The starting design is an antibody Fv modelled against a phosphopantetheine-binding protein from Gammaproteobacteria, or possibly one domain of it.

Target: LTSVVDRSESDQPQNPAEEILFEILNRLFTNMPIKLDSDFFDDLGGHSLLAAVLISNLRVHTEYSHLTIQNLYQARRVGAIAALM

Starting Fv: VH: QVQLQQSGPGLVKPSQTLSLTCAISGDSTSQLDSMSNWIRQSPSRGLEWLGRILLDDSVFNDYALSVKSRITINPDTSKNQFSLQLNSVTPEDTAVYYCARDGLSPMQLRQIWGQGTLVTVSS VL: DIQMTQSPSSLSASVGDRVTITCRASQTIFNEVAWYQQKPGKAPKLLIYAVKKSTSGVPSRFSGSGSGTDFTLTISSLQPEDFATYYCQQLFNPGTFGQGTKVEIK

The two are predicted to dock like this:
């Protein structure tokens, strides 16, 4: 049972920060599978403009206003970005 | 199709505020956010990126450290424009100033530039 | 700020030559490098972004490469319209240009 159940945990948001991040990423990268291990740049095709748009959307939520574009470049993966939120 | 038209004075006295406007035309149907930039160029300092904002969203902005204390970039969405204010100018701020807009079309970065405005800072 | 050191500052070349321009960042950057072409009296034109991605309408003779701190723009066979000044830009933090490379007719 654990092998079947654990796929949903690795591929699905598990907390409010991840939920917000996935919501934004699905709007930015339509028709693309978003996973916690997705690389924002290499896997999703992110770049300077999309990074700024992501940060701007996150900062609408005051609890995430500390995030910087440098944080995105260094974390890269969706799950790692969420961990900084 | 999309064009940027700059306007503003070409002569500014030291200690005054340099103000320029960039008008965006030809694209009212964009589905993605776009980044509005100001850049300047002088013989002594080359190309200098000054700052950026998201058009229609004043929550995000970035300014170059060299001008951060003196610069403001403002959107005016009702006129489809954005502006540059640079306070307390000196002759070292003499340059050709450009606006530029980054956008996606489609899924490919596209960048367009204004025509440039020479601003001379002199007594 | 991240410094971008561009070399050479100028070069002379003939039509048909292979031209290579390099740009070195003062610290590792994450593939956020762009290349621009500028002709006298004109605004810069974006050629390459994200190290190697071309914008629409850029001839295939222009290519970008590199990683870490070292990045290059290559023109595989120089054409008459390619005599211009070329700039690199890092977009990682928050944006700085190299000093430029002027490509002149030999």
């Amino acid at each position: 049972l654990t092998s079947v159940v654990d796929r949903s945990e690795s591929d699905q948001p598990q907390n409010p920060a991840e939920e917000i991040l996935f919501e934004i990423l699905n709007r930015l990268f339509t028709n693309m599978p978003i996973k916690l291990d997705s690389d924002f740049f290499d896997d999703l095709g992110g770049h300077s403009l999309l990074a700024a748009v992501l940060i701007s959307n996150l900062r609408v939520h005051t609890e995430y206003s500390h995030l910087t574009i440098q944080n995105l470049y260094q974390a890269r993966r969706v799950g790692a970005i969420a961990a900084l939120m | 199709q999309v064009q940027l038209q700059q306007s503003g004075p070409g002569l500014v006295k030291p200690s005054q505020t340099l103000s320029l406007t960039c008008a965006i035309s030809g694209d009212s149907t964009s589905q993605l956010d776009s980044m509005s930039n100001w850049i300047r160029q002088s013989p002594s300092r080359g190309l200098e990126w000054l700052g950026r904002i998201l058009l229609d969203d004043s929550v995000f902005n970035d300014y170059a450290l060299s001008v951060k204390s003196r610069i403001t970039i403002n959107p005016d969405t009702s006129k489809n424009q954005f502006s540059l204010q640079l306070n307390s100018v000196t002759p070292e701020d003499t340059a050709v100033y450009y606006c530029a807009r980054d956008g996606l079309s489609p899924m490919q970065l596209r960048q367009i530039w204004g025509q440039g405005t020479l601003v001379t800072v002199s007594s | 700020d991240i410094q971008m050191t561009q070399s050479p500052s100028s070069l002379s070349a003939s039509v048909g030559d292979r031209v290579t321009i390099t740009c070195r960042a003062s610290q590792t950057i994450f593939n956020e490098v762009a290349w621009y072409q500028q002709k006298p009296g004109k605004a810069p034109k974006l050629l390459i972004y994200a190290v190697k991605k071309s914008t629409s309408g850029v001839p295939s003779r222009f290519s970008g490469s590199g990683s870490g701190t070292d990045f290059t723009l290559t023109i595989s066979s120089l054409q008459p319209e390619d005599f211009a000044t070329y700039y690199c830009q890092q977009l990682f933090n928050p944006g700085t240009f190299g000093q430029g490379t002027k490509v002149e007719i030999k």

H: and L: mark the heavy and light chains, and residues without a prefix belong to the target. Numbering is sequential along each chain, not by an antibody scheme.

The heavy chain covers a largely hydrophobic helical patch made of the target's L49, L50, A52, V53 and S56. The light chain sits alongside, with H:-independent contacts to H47, S48, Q70, Y73 and Q74, including a hydrogen bond from L:E32 to the S48 backbone.

Every structure and outcome here is computed, and none comes from an experiment. Each round makes one or more swaps in the parent, meaning the best design up to that point.

## Round 1: H:F60L/L:L91Y

H:F60 in CDR-H2 rests on A52 and S56, while L:L91 in CDR-L3 only grazes S48. Relative to the parent, predicted binding deteriorates, so both swaps are dropped.

The variant cannot be placed reliably on the target, leaving no new contacts to read. Leucine may cover the helix less well, or tyrosine may crowd S48, and this round cannot separate the two.

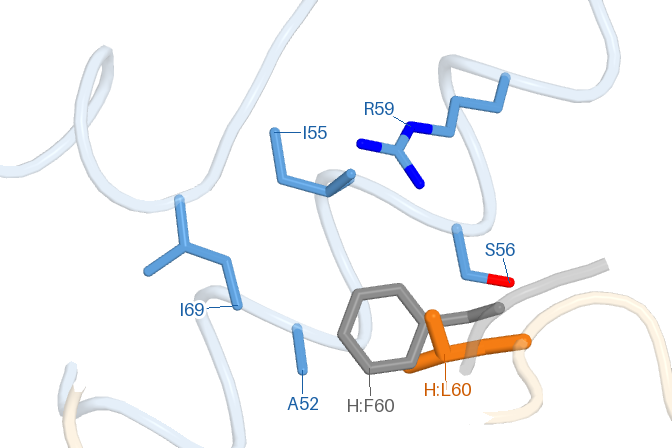
H:F60L beside the target's A52, I55, S56, R59 and I69, with the old side chain gray, the new one orange and target residues blue. The close-ups each come from a single predicted structure, whose polar contacts are dashed; the discussion ignores those that don't recur across predictions.

## Round 2: L:F92K

L:F92 in CDR-L3 lies against Q70 and Y73. For the lysine variant, computed affinity falls, and the parent stays.

No dependable pose emerges. A flexible, charged side chain is probably a poor substitute for a flat ring against the target's tyrosine.

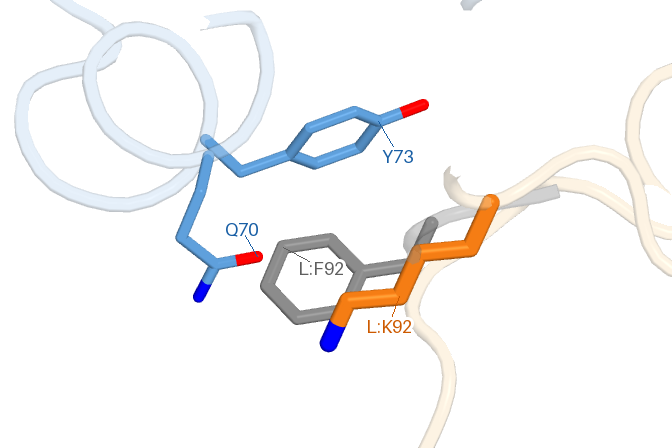
L:F92K with the target's Q70 and Y73.

## Round 3: H:G103L

H:G103 in CDR-H3 just brushes L49. With leucine in place, the binder is predicted to underperform the parent, and the glycine is kept.

The docking is uncertain. There may be no room for a side chain here, or the loop may need a backbone shape that glycine adopts most easily.

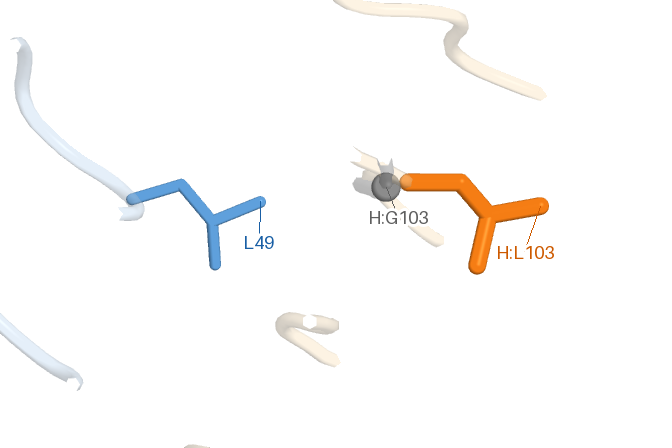
H:G103L near the target's L49, with the variant laid onto the parent's pose.

## Round 4: L:F30L

L:F30 in CDR-L1 packs against Y73 and Q74. The modelled consequence of this swap for complex formation is a loss, so it is discarded.

Again the pose is unresolved. Leucine is still hydrophobic, which suggests that the size or flatness of the ring matters beside Y73.

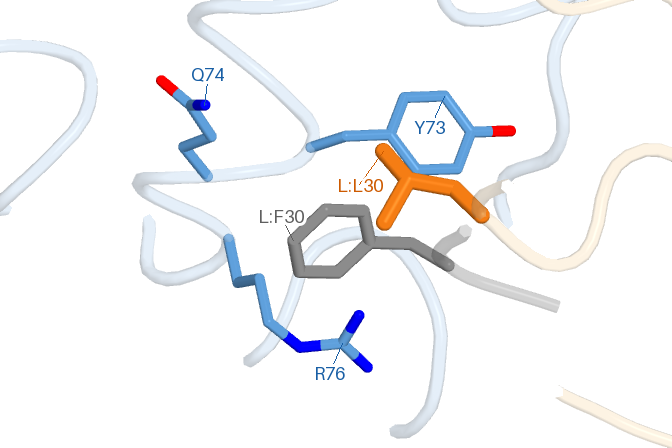
L:F30L alongside the target's Y73, Q74 and R76.

## Round 5: H:M35F/H:S58A

H:M35 in CDR-H1 contacts L49 and A52, whereas H:S58 in CDR-H2 has no lasting contact with the target. Against the parent, the pair likely wins on predicted binding, and both swaps carry forward.

H:F35 now packs on L49 and V53, and H:A58 remains out of contact. A rigid ring plausibly suits this hydrophobic surface better than flexible methionine, though an indirect contribution from the alanine cannot be excluded.

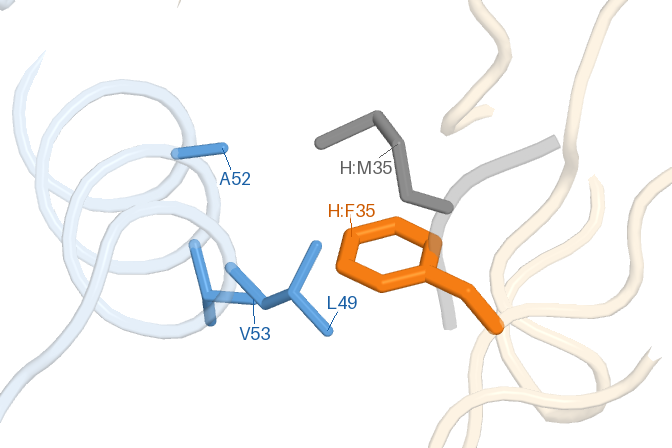
H:M35F against the target's L49, A52 and V53.

## Round 6: L:L91Y

In the current parent, L:L91 hydrogen bonds to S48 through its own backbone. With this swap alone, predicted binding deteriorates sharply, and the leucine stays.

No trustworthy complex is found. Tyrosine has the same backbone groups, so its bulk may be pushing the loop away from S48. This swap could also account for round 1, leaving the effect of H:F60L unknown.

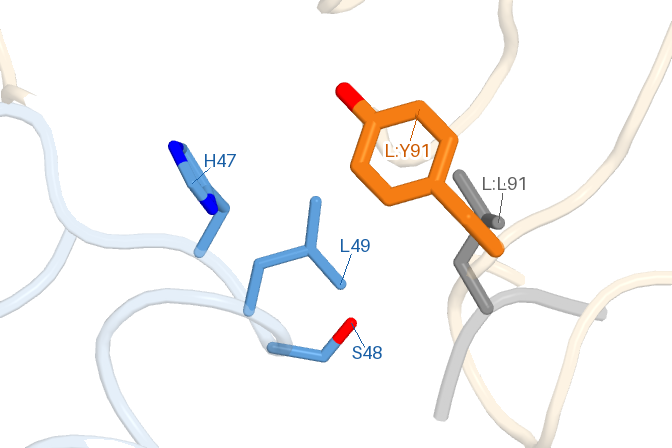
L:L91Y next to the target's H47, S48 and L49.

## Round 7: H:P106N/L:F30N/L:F92K

H:P106 in CDR-H3 touches F29, G45 and L50. L:F30 leans on Y73, and L:F92 on I69, Q70 and Y73. For the triple variant, computed affinity falls steeply, and none of it is kept.

The binder has no clear placement. Losing both rings around Y73 is a likely cause, since replacing either was unfavorable earlier. The proline swap cannot be judged from this combination.

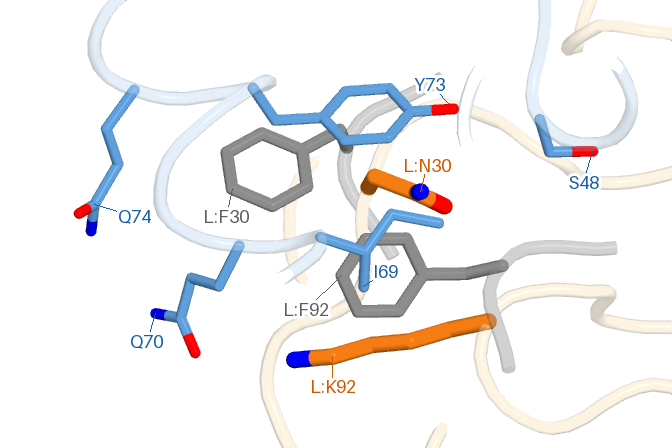
L:F92K and L:F30N near the target's S48, I69, Q70, Y73 and Q74, with the variant overlaid on the parent's pose.

## Round 8: L:E32M/L:F92Y

L:E32 in CDR-L1 hydrogen bonds to Y73 and to both the backbone and side chain of S48, and packs against both residues. L:F92 contacts I69, Q70 and Y73. With these swaps in place, the binder is predicted to underperform the parent by a wide margin, so they are dropped.

There is no reliable pose to inspect. Methionine cannot reproduce the carboxylate's hydrogen bonds, making it the natural suspect, but the added hydroxyl at L:92 may also fit badly.

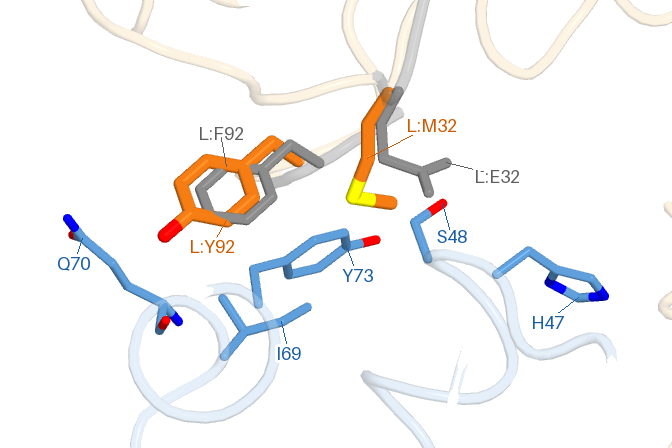
L:F92Y and L:E32M by the target's H47, S48, I69, Q70 and Y73, with the variant laid onto the parent's pose.

## Round 9: H:L104Y

H:L104 in CDR-H3 sits on L49 and V53. The predicted effect on complex formation is a loss, and the parent is unchanged.

The variant's position is uncertain. Tyrosine is probably too long, or too polar at its tip, for this aliphatic spot.

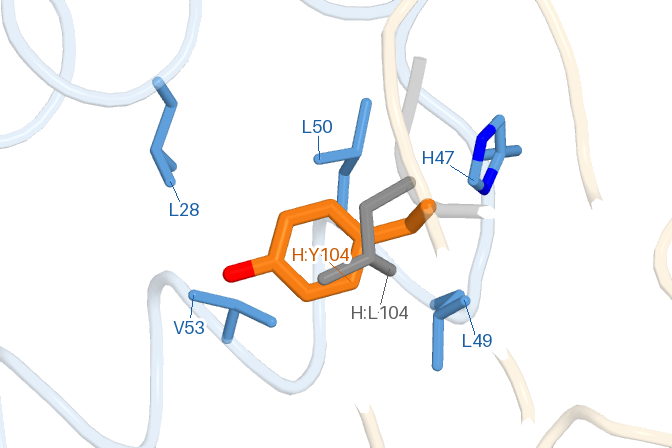
H:L104Y among the target's L28, H47, L49, L50 and V53.

## Round 10: H:F60I

H:F60 still rests on A52 and S56. Against the parent, isoleucine likely wins on modelled binding, and this variant becomes the new parent.

H:I60 keeps the contact with S56 and trades A52 for V53. As the only swap, it earns the credit. A compact, branched side chain may nest against the helix better than the ring does.

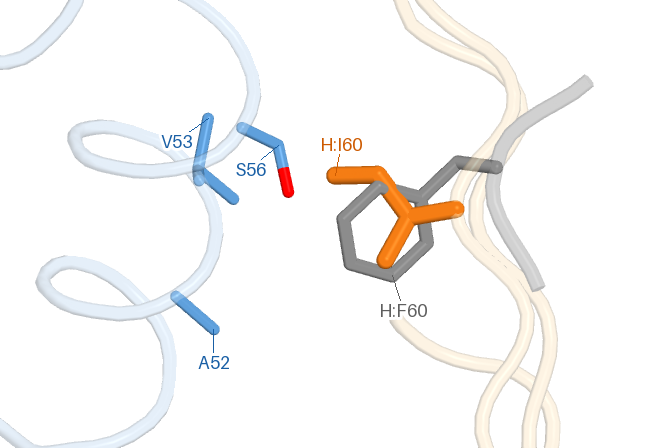
H:F60I against the target's A52, V53 and S56.

## Round 11: H:D33I/H:P106N

H:D33 in CDR-H1 has no steady contact in this parent, and H:P106 packs on F29 and L50. Predicted binding improves, and both swaps are kept.

H:I33 reaches V53, while H:N106 makes no persistent contact. The pose shifts too: H:F35 picks up S48 and A52, and H:L54 gains A52. Meanwhile H:F35 and H:I60 leave V53, and H:D102 leaves L49.

Removing a charge near a hydrophobic patch could help, as could freeing the loop of its proline, but neither is isolated. The asparagine is evidently tolerated here, which points further toward the light-chain swaps in round 7.

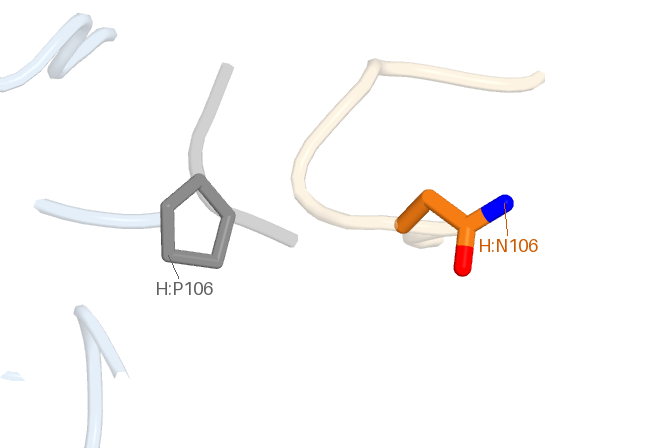
H:P106N, with the old binder laid onto the new pose and no target residue close enough to draw.

## Round 12: L:Y49I/L:F92L

The framework residue L:Y49 packs against H47. L:F92 lies on Y73 and hydrogen bonds to Q70 through its backbone. For this variant, computed affinity drops a long way, so both aromatics stay.

L:I49 loses hold of H47, and L:L92 merely skims I69 and Q70. In the shifted pose, H:F35 leaves S48, H:L54 leaves A52, and H:D57 loses a hydrogen bond to S56. H:F35 regains V53, H:D102 regains L49, and L:E32 bonds to Y73, apparently without compensating. The smaller side chains probably cannot replace the ring-to-ring packing, though their shares of the loss are unknown.

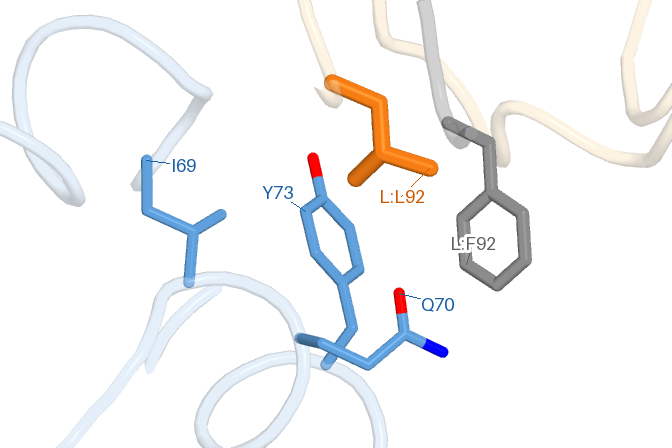
L:F92L near the target's I69, Q70 and Y73.

## Round 13: H:M107E/L:N31R

H:M107 in CDR-H3 packs on F29 and makes a backbone hydrogen bond to H47. L:N31 in CDR-L1 rests against F41. With both swaps in place, the binder is expected to bind far less well than the parent, and neither is kept.

H:E107 hydrogen bonds to T30 and L:R31 forms a salt bridge with D42, but the old contacts disappear, as does the packing of H:D57 on S56. The new polar pairs may not repay the cost of pulling charged groups out of water.

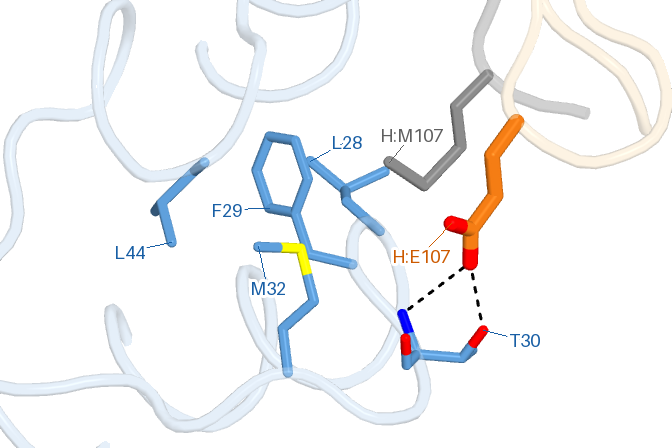
H:M107E among the target's L28, F29, T30, M32 and L44.

## Round 14: H:S34V/H:G103R/H:L104I

H:S34 in CDR-H1 and H:G103 both touch L49 lightly, and H:L104 packs on L49 and L50. The modelled consequence for complex formation is a large loss, so the parent stands.

No convincing pose remains. Arginine at H:103 is a reasonable suspect given round 3, but the two beta-branched replacements could also disturb the fit around L49.

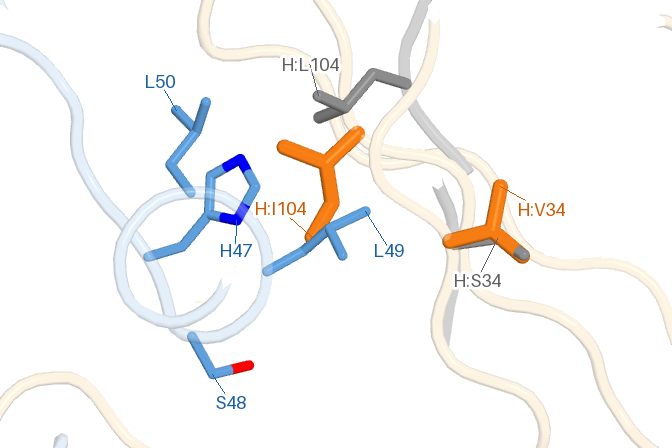
H:L104I and H:S34V near the target's H47, S48, L49 and L50, with the variant overlaid on the parent's pose.

## Round 15: H:D56A/H:M107N/L:T55A

H:D56 in CDR-H2 and L:T55 in CDR-L2 have no stable target contacts. H:M107 still touches F29 and bonds to H47 through its backbone. Against the parent, this set likely wins on predicted binding, and all three swaps carry forward.

None of the new residues holds a steady contact, and H:L54 takes over V53 from H:I33. The contacts do not explain the gain. The methionine appears dispensable, so round 13 more likely reflects the added charges or the loss of F41 packing.

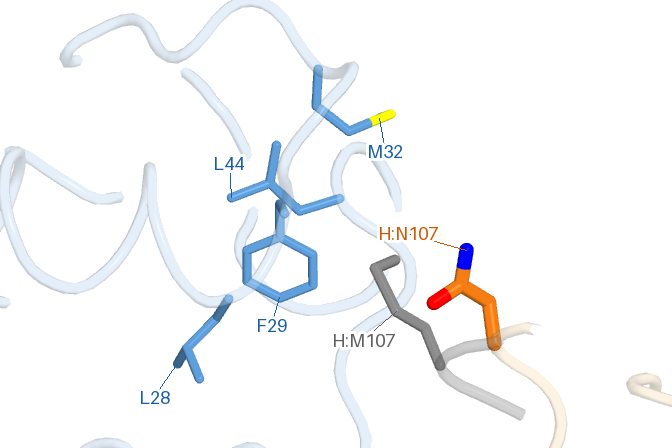
H:M107N with the target's L28, F29, M32 and L44.

## The resulting design

The round 15 variant is the best overall, with a confidently modelled interface and far better predicted binding than the start. It carries H:D33I/H:M35F/H:D56A/H:S58A/H:F60I/H:P106N/H:M107N/L:T55A.

Final Fv: VH: QVQLQQSGPGLVKPSQTLSLTCAISGDSTSQLISFSNWIRQSPSRGLEWLGRILLADAVINDYALSVKSRITINPDTSKNQFSLQLNSVTPEDTAVYYCARDGLSNNQLRQIWGQGTLVTVSS VL: DIQMTQSPSSLSASVGDRVTITCRASQTIFNEVAWYQQKPGKAPKLLIYAVKKSASGVPSRFSGSGSGTDFTLTISSLQPEDFATYYCQQLFNPGTFGQGTKVEIK

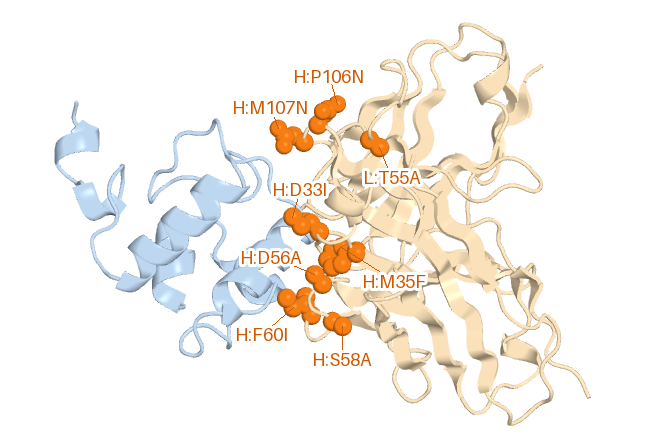
The whole final complex, with the target pale blue, the binder pale orange and side chains that differ from the start as orange spheres.

## What this target wants

On the helix running from S48 to R59, the predictions favor well-fitted hydrophobic side chains. H:F35 covers S48, L49 and A52, H:L104 meets L49, and H:L54 lies on A52 and V53. At H:60, isoleucine is preferred to phenylalanine and ends up contacting A52, I55, S56 and R59. At the polar end, H:V59 packs on R59, while H:D57 forms a salt bridge with it and a hydrogen bond to S56.

On the light-chain side, they favor keeping the aromatics: L:F30 against F41, Y73 and R76, L:F92 against Y73, and L:Y49 against H47. The polar anchors are L:E32 to S48, L:K53 to the G45 backbone, and the L:F92 backbone to Q70, with L:N31 packing on F41. The evidence for L:E32, L:Y49 and L:N31 comes from combined swaps, and H:L54, H:D57, H:V59 and L:K53 were never varied.

The predictions disfavor extra bulk at H:103, H:104 and L:91, and non-aromatic replacements around Y73. They also argue against adding charges at H:107 and L:31 together, even though both find polar partners.